Student: Which surface of the target does this nanobody cover? The target is a PsbP C-terminal domain-containing protein from flowering plants (Mesangiospermae).

Target sequence: MESFGKVEEFAETLVSGLDRSWQRPAGVAAKLISCKSSNGFYNIEYTLQKPGESCRHIFSKIGMANNGYYNRLFTVTGQFMEEETDKYSSSVQKTVSSFKFT

Starting nanobody: QVQLQESGGGLVQAGGSLRLSCAASGSDFFILGMGWYRQAPGKQRELVAAINDKGGPNYANSVKGRFTISRDNAANTVYLQMNSLKPEDTAVYYCNVFALDEDYHFNMYWGQGTQVTVSS

Predicted starting complex, target first:
């Protein structure tokens, strides 16, 4: 993952590139919640909200594995709507963070 | 789906120059990074250079000072200027794009590869 820069720079690139809340008419609003690099994975938590829709909360775990000749990308992403946070946040986060290379 | 169009490879004598280009096209994707990898026969594919969406470059040590990566964001095109070429630079060069698709999945896309051959 280091080939993509530090996790903070990666996460800011992702979120700032997705955010269109400044446009007229407004596009999607994107906000970074947290980011962490751990065990060769980037773990990114952010929100997206399209105008007129509920806010979506997203957990992504991103890593690369070398197969002896080149790197392959592996990702796991879990999502839920913010009004469902009490119901789903813990289980989605646990599912995404349990992903490991085998 | 991202489609990659590579160009600029070929045969060149040592000390010469080549410029590789790769244009990315397709619907509903956000490019997080673009770059070049190379693979010589019997060796692992290795990073040559990568560039993020803000123009921050990253180079393999073996090419620093000789190769320059650049990007035209409006054209979704990445370039590799290769100067002072050496026989050990001989390889198939692959364009690489790291992107987020419309369903918010991260993907890596690869070109078909272009042969660069540096004769002594």
């Amino acid at each position: 993952m280091e080939s993509f820069g530090k996790v903070e720079e990666f996460a800011e690139t992702l979120v700032s590139g997705l955010d269109r809340s400044w446009q007229r008419p407004a596009g999607v609003a994107a906000k970074l919640i947290s980011c962490k690099s751990s065990n060769g994975f980037y773990n990114i938590e952010y929100t997206l909200q399209k105008p007129g829709e509920s806010c979506r909360h997203i957990f992504s775990k991103i890593g690369m594995a070398n197969n002896g000749y080149y790197n392959r990308l592996f990702t796991v992403t879990g999502q839920f709507m913010e009004e469902e946070t009490d119901k789903y946040s813990s289980s989605v986060q646990k599912t995404v963070s349990s992903f490991k290379f085998t | 789906q991202v489609q990659l169009q590579e160009s600029g490879g070929g045969l060149v004598q040592a000390g010469g120059s080549l410029r590789l280009s790769c244009a990315a096209s397709g619907s509903d994707f956000f490019i997080l990074g673009m770059g070049w990898y190379r693979q010589a026969p019997g060796k692992q594919r290795e990073l040559v250079a990568a560039i993020n969406d803000k123009g921050g470059p990253n180079y393999a040590n073996s090419v620093k000072g000789r190769f320059t990566i650049s990007r035209d964001n409006a054209a979704n095109t990445v370039y590799l200027q290769m100067n002072s070429l050496k026989p050990e630079d001989t390889a198939v060069y692959y364009c690489n794009v790291f992107a987020l698709d419309e369903d918010y999945h991260f993907n890596m896309y690869w070109g078909q590869g272009t042969q660069v051959t540096v004769s002594s």

Tutor: It covers a largely hydrophobic patch where a helix meets a sheet, including target Phe4, Phe10, Leu14, Leu18, Ile62 and Leu73. All structures and binding outcomes here are computed rather than measured. Numbering runs sequentially along each chain, without an antibody scheme. Each variant alters the best binder so far, the baseline, and is compared with it.

Student: What are Phe30→Arg, Asn58→Phe and Met108→Phe likely to do to binding?

Tutor: Likely diminish it. In the starting binder, Phe30 lies against target Gly17, Met108 meets target Met64 and Leu73, and Asn58 grazes target Ser3. The variant has no reliably modelled placement, so its contacts can't tell us which replacement matters.

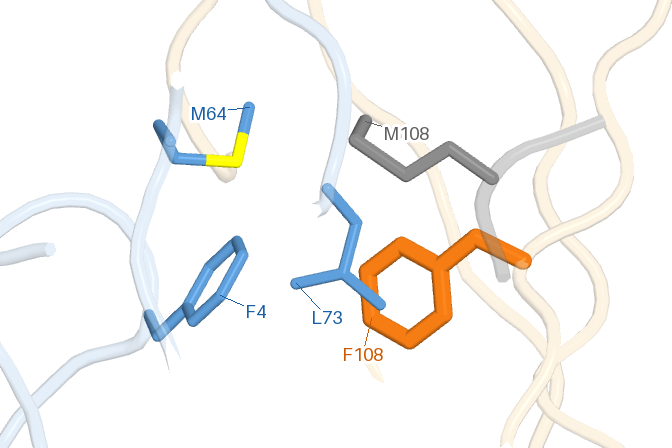
Met108→Phe near target Phe4, Met64 and Leu73, with the old side chain gray, the new one orange and target residues blue. Here and below, any dashes link polar atoms that lie close in one sampled model; the discussion ignores those that don't recur across predictions.

Student: Does the variant with Phe30→Tyr and Asp53→Asn bind more tightly than the baseline?

Tutor: No, predicted binding is essentially unchanged. Tyr30 hydrogen-bonds to the backbone of target Gly17 and reaches Leu18, while binder position 53 loses most of its contact with target Thr13. These changes may offset each other, and neither is kept.

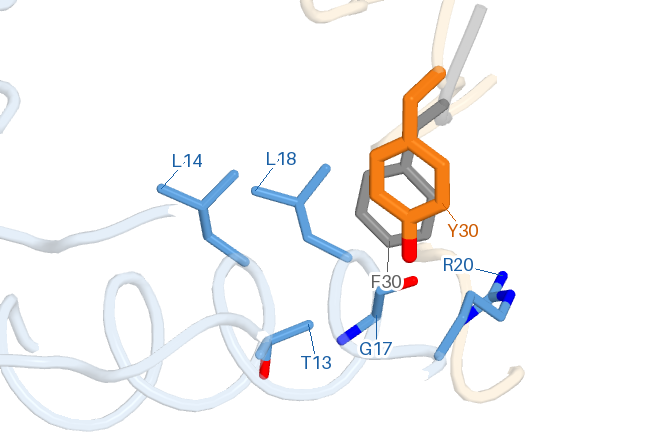
Phe30→Tyr beside target Gly17 and Leu18.

Student: Would a variant with Asp53→Ser and Phe98→Ile be preferred?

Tutor: Yes, it is predicted to bind better and becomes the baseline. Ser53 only brushes target Thr13. Ile98 keeps target Phe4 and Leu73 but gives up Phe10, and binder Trp110 gains target Tyr70. Smaller side chains may let the surfaces settle together, though neither replacement is isolated.

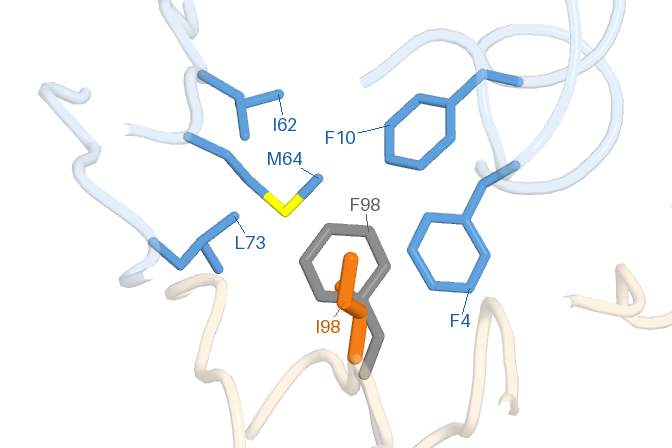
Phe98→Ile among target Phe4, Phe10 and Leu73.

Student: How should Phe106→Tyr with Asn107→Met rank?

Tutor: Level with the baseline in predicted binding, so both are dropped. Tyr106 gains a hydrogen bond to target Ser60 but loses Leu14, perhaps an even trade. Either residue at binder position 107 scarcely reaches target Leu73.

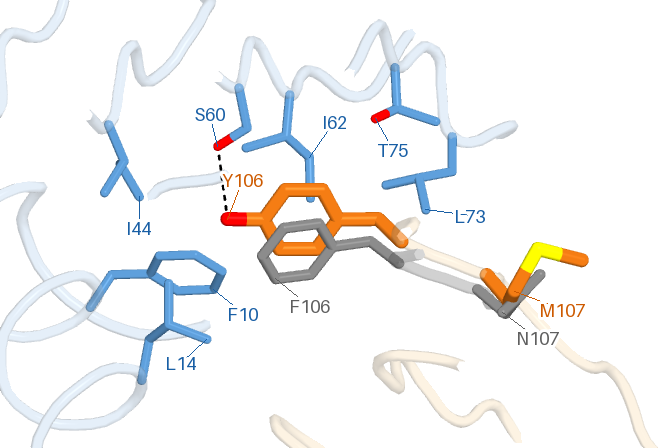
Phe106→Tyr and Asn107→Met with target Leu14, Ser60 and Leu73.

Student: How does Ser53→Gly alter the interaction?

Tutor: The modelled interaction is enhanced, and Gly53 is carried forward. Neither residue has much contact with target Thr13. The gains lie elsewhere: binder Asn52 rests against target Phe4 and hydrogen-bonds to its backbone, and binder Tyr37 bonds to target Asn71. Glycine's backbone freedom may help the CDR2 loop fit.

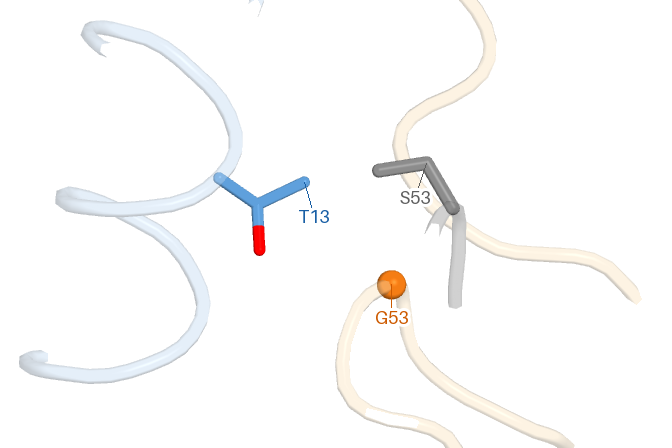
Ser53→Gly opposite target Thr13.

Student: What would you expect Gly53→Asn and Ile98→Phe to do to binding strength?

Tutor: Probably weaken it. Phe98 regains target Phe10 and Asn53 only skims Thr13, but binder Leu32 loses target Phe10 and binder Ala50 loses target Phe4. Added bulk at either position may displace neighbours.

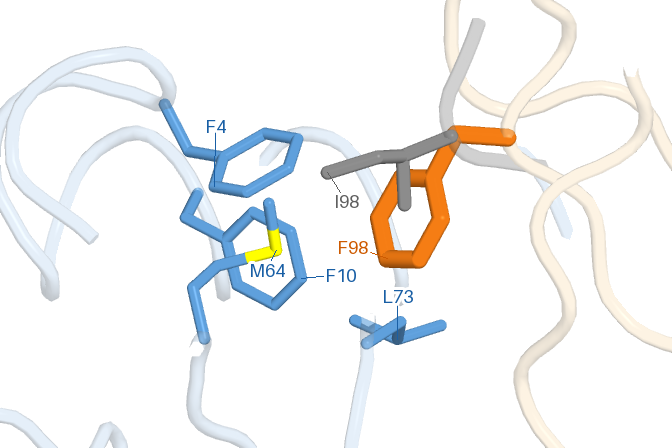
Ile98→Phe near target Phe4, Phe10 and Leu73.

Student: What's Met108→Trp likely to do?

Tutor: Likely diminish binding. Tryptophan keeps methionine's contacts with target Met64, Arg72 and Leu73 and adds Phe4 and Asn71. However, the hydrogen bonds to those last residues from binder Asn52 and Tyr37 disappear. The rigid ring may crowd a site that suits a flexible chain.

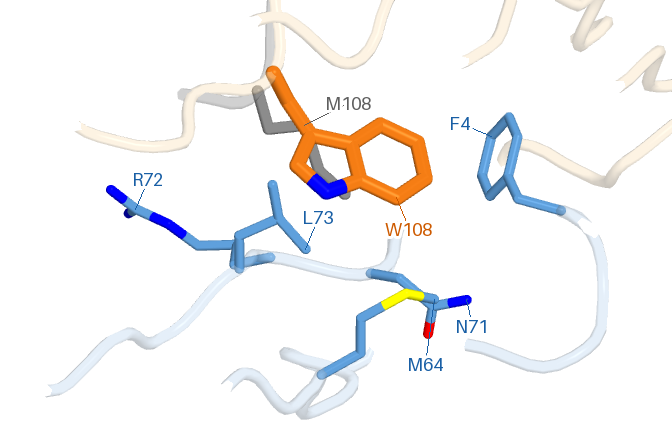
Met108→Trp among target Phe4, Met64, Asn71 and Leu73.

Student: Does the Asn58→Arg variant bind more tightly?

Tutor: No, computed binding is about the same, so Asn58 stays. Arginine still meets target Ser3 and hydrogen-bonds to the Glu2 backbone, but binder Asn52 loses its bond to target Phe4, possibly cancelling the gain.

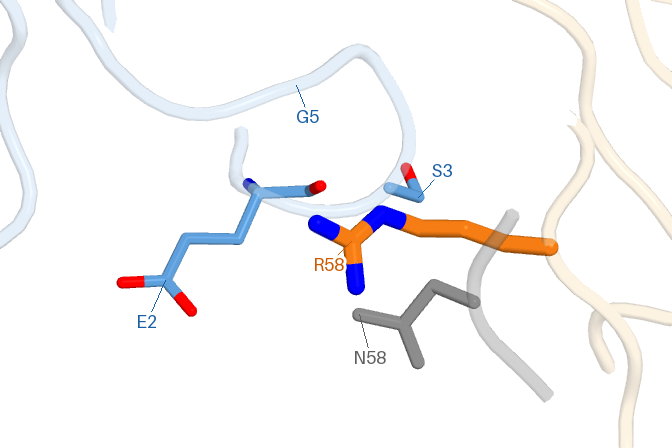
Asn58→Arg beside target Glu2 and Ser3.

Student: Would Ile51→Val be preferred over the baseline?

Tutor: No, neither is predicted to bind better, and Ile51 stays. Both residues hardly reach target Phe4. Elsewhere, binder Lys54 gains a hydrogen bond to target Ser16, while bonds to target Asn71 and Glu9 vanish, with no evident net effect.

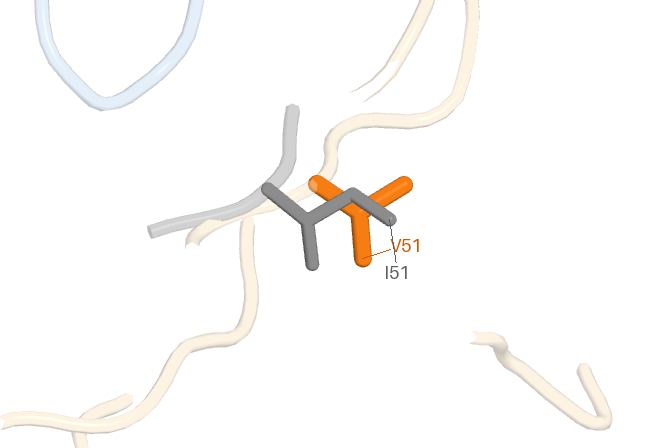
Ile51→Val, with no target residue close enough to draw.

Student: Where should a variant with Leu32→Phe, Ile98→Gly and Tyr104→Gln rank?

Tutor: Below the baseline, by prediction. Gly98 abandons target Phe4 and Leu73, and Phe32 takes them up while leaving target Thr13 and Leu14. Gln104 trades target Leu18 for a hydrogen bond to Arg56. Thinner hydrophobic cover on the helix may be the cost, but the replacements can't be separated.

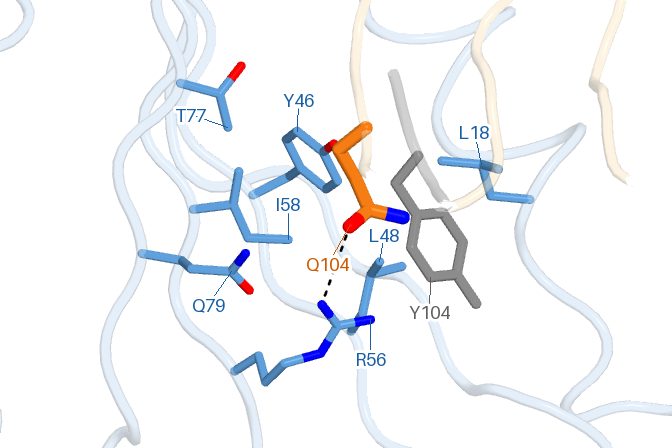
Tyr104→Gln near target Leu18, Leu48 and Arg56.

Student: How do Leu32→Val, Leu100→Ile and Phe106→Leu alter the interaction?

Tutor: They leave its predicted strength about the same, and none is kept. Val32 loses target Leu14, Ile100 retains target Leu14 and Leu18, and Leu106 exchanges target Thr75 for Leu73. This patch seems to tolerate modest swaps among hydrophobic residues.

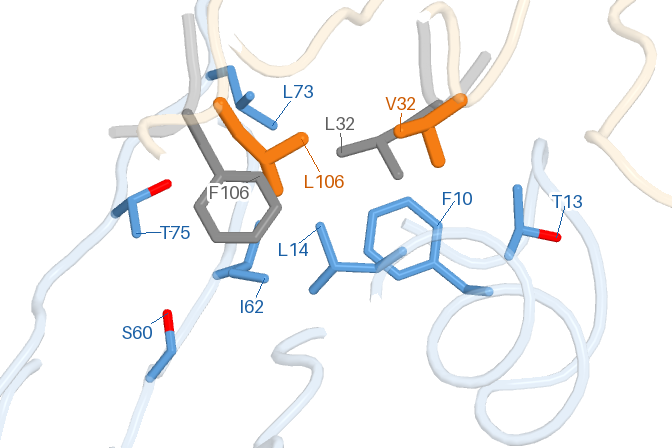
Phe106→Leu and Leu32→Val around target Phe10, Leu14 and Ile62.

Student: What would you expect from Lys54→Arg, Leu100→Ala and Tyr104→Met?

Tutor: Probably much stronger binding, and all three enter the baseline. Met104 keeps tyrosine's contacts with target Leu18 and Leu48 and adds Tyr46 and Ile58, suggesting that a flexible, nonpolar chain fits better there. Ala100 largely withdraws from target Leu14 and Leu18, which binder Phe30 now covers. Arg54, like lysine, lies against target Glu9, and binder Glu102 gains a salt bridge with target Arg20. The credit belongs to the combination.

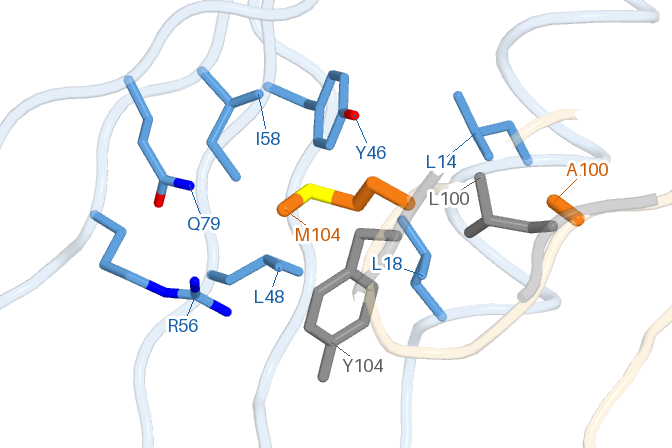
Tyr104→Met and Leu100→Ala with target Leu14, Leu18, Tyr46, Leu48 and Ile58.

Student: What are Phe30→Gln and Asn52→Asp likely to do?

Tutor: Likely diminish binding greatly, and no dependable complex emerges. Phe30 covers target Leu14 and Leu18, a poor job for polar glutamine. Asn52 hydrogen-bonds to target Glu9, which aspartate might repel. Either could contribute.

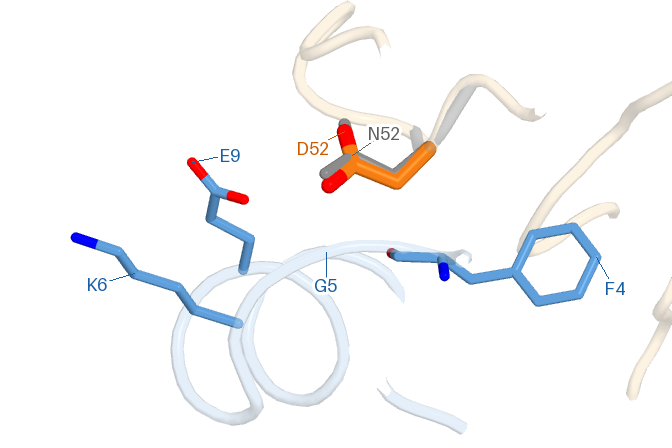
Asn52→Asp near target Phe4 and Glu9, with the variant laid onto the earlier design's pose.

Student: Does a variant with Leu32→Asp, Asn58→Asp and Phe106→Tyr bind more tightly?

Tutor: No, predicted binding is far weaker, and its placement is uncertain. Leu32 sits against target Phe10, Thr13 and Leu14, where burying a charge is probably costly. Asn58's hydrogen bond to target Ser3 may suffer too. Tyr106 is tolerated in an earlier variant, making it a less obvious suspect.

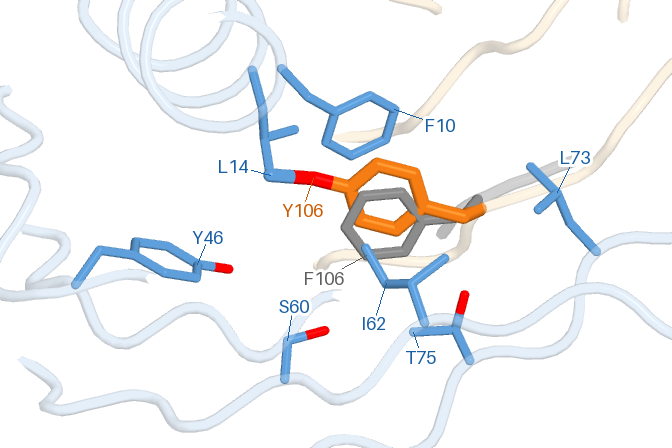
Phe106→Tyr near target Leu14, Ser60, Ile62 and Thr75.

Student: Would a variant with Ala50→Asn, Ile98→Gly and Asp101→Glu be preferred?

Tutor: No, the baseline is expected to bind far better. Asn50 leaves target Phe4 and bonds to the Ser3 backbone, while binder Asn58 loses its own bond there. Gly98 gives up target Leu73 and most contact with Phe4. Binder position 101 has little contact either way, so lost packing around target Phe4 is a plausible cause.

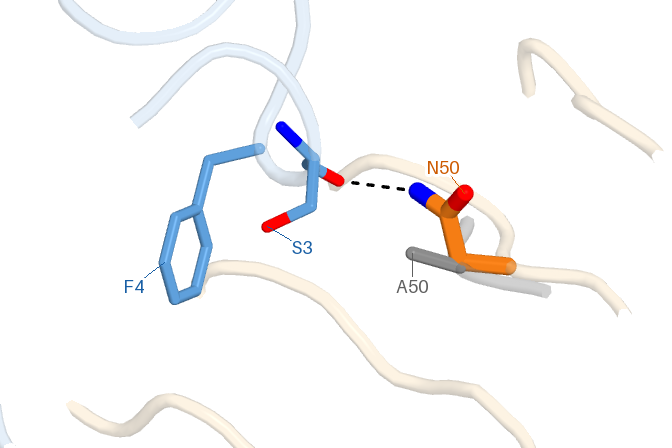
Ala50→Asn beside target Ser3 and Phe4.

Student: How should Phe30→Tyr alone rank against this baseline?

Tutor: Far below it in predicted binding. Tyr30 keeps target Gly17 and Leu18 but loses Leu14, and the salt bridge from binder Glu102 to target Arg20 goes. The same replacement looks harmless earlier, alongside Asp53→Asn. Perhaps with binder Leu100 shortened to alanine, the ring's exact position matters more.

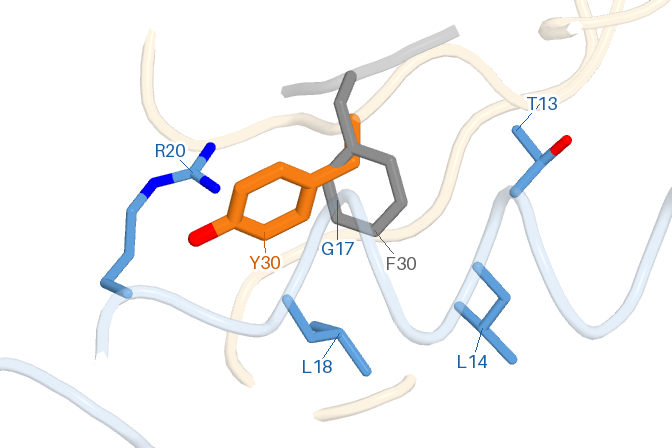
Phe30→Tyr with target Leu14, Gly17, Leu18 and Arg20.

Student: How do Leu32→Ser and Phe106→Pro alter the interaction?

Tutor: The predicted interaction is greatly diminished, with no trustworthy arrangement to inspect. Both original residues touch target Leu14, and binder Phe106 also spans target Ser60, Ile62 and Thr75. The replacements probably strip away hydrophobic cover, and proline may also distort the CDR3 backbone.

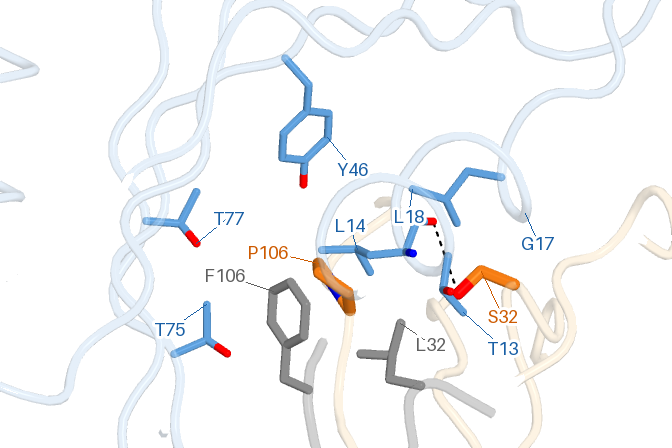
Phe106→Pro and Leu32→Ser near target Thr13, Leu14 and Thr75.

Student: What would you expect Ala50→Pro and Asn58→Gln to do?

Tutor: Probably weaken binding. Pro50 meets target Ser3 instead of Phe4, and the longer Gln58 loses the hydrogen bond to target Ser3. The salt bridge to target Arg20 also disappears. This edge may need short side chains to fit closely.

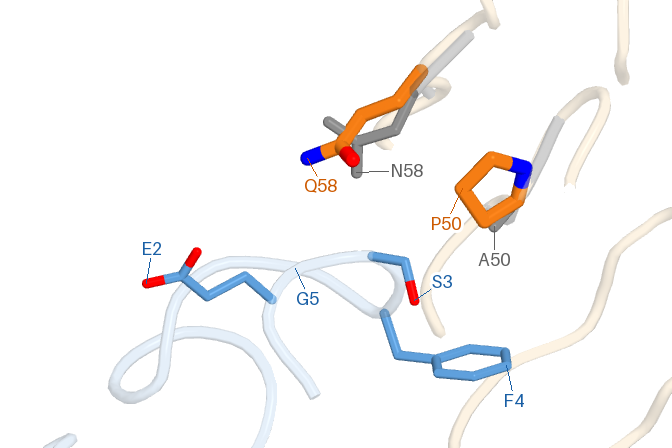
Asn58→Gln and Ala50→Pro along target Glu2, Ser3 and Phe4.

Student: What are Ala50→Gly, Arg54→Lys and Ile98→Ser likely to do?

Tutor: Likely diminish binding. Lys54 adds a salt bridge with target Glu12, but Gly50 loses target Phe4, Ser98 loses target Leu73, and binder Asn58 leaves target Ser3. The new charge pair apparently can't repay those losses.

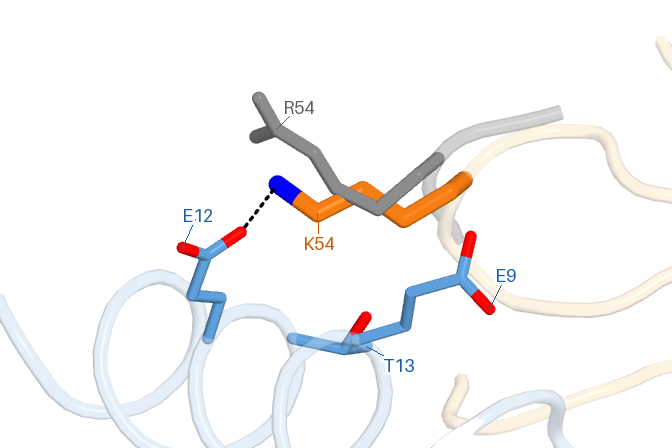
Arg54→Lys near target Glu9 and Glu12.

Student: Which design is best overall?

Tutor: The one carrying Asp53→Gly, Lys54→Arg, Phe98→Ile, Leu100→Ala and Tyr104→Met. It is predicted to bind far better than the start, with a confidently modelled interface.

Final sequence: QVQLQESGGGLVQAGGSLRLSCAASGSDFFILGMGWYRQAPGKQRELVAAINGRGGPNYANSVKGRFTISRDNAANTVYLQMNSLKPEDTAVYYCNVIAADEDMHFNMYWGQGTQVTVSS

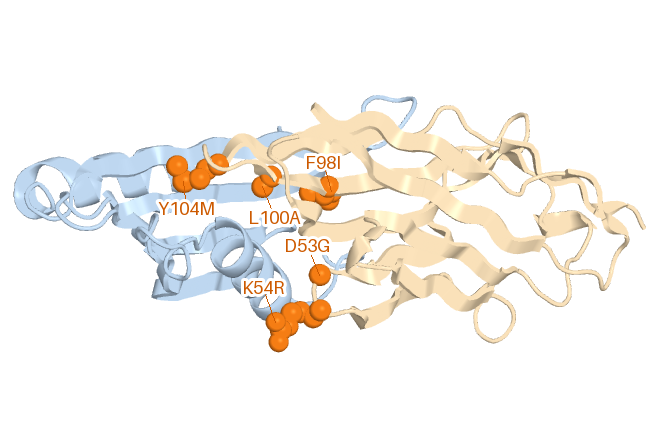
The final complex, with the target pale blue, the binder pale orange and side chains that differ from the start as orange spheres.

Student: So what does this target want from a binder?

Tutor: The predictions favor closely fitted hydrophobic cover. Binder Phe30 and Leu32 cover the helix, while Met104 and Phe106 bridge helix and sheet. Small Ala50 and medium-sized Ile98 meet target Phe4, and flexible Met108 lies over target Met64 and Leu73.

Around that core, they favor glycine at binder position 53, hydrogen bonds from Asn52 and Asn58 to the target's N-terminal stretch, and binder Glu102 paired with target Arg20.

They disfavor tryptophan at binder position 108 and, in the final setting, tyrosine at 30. Polar or charged residues in the hydrophobic patch and very small residues at 98 also look worth avoiding, although that evidence comes from combined replacements.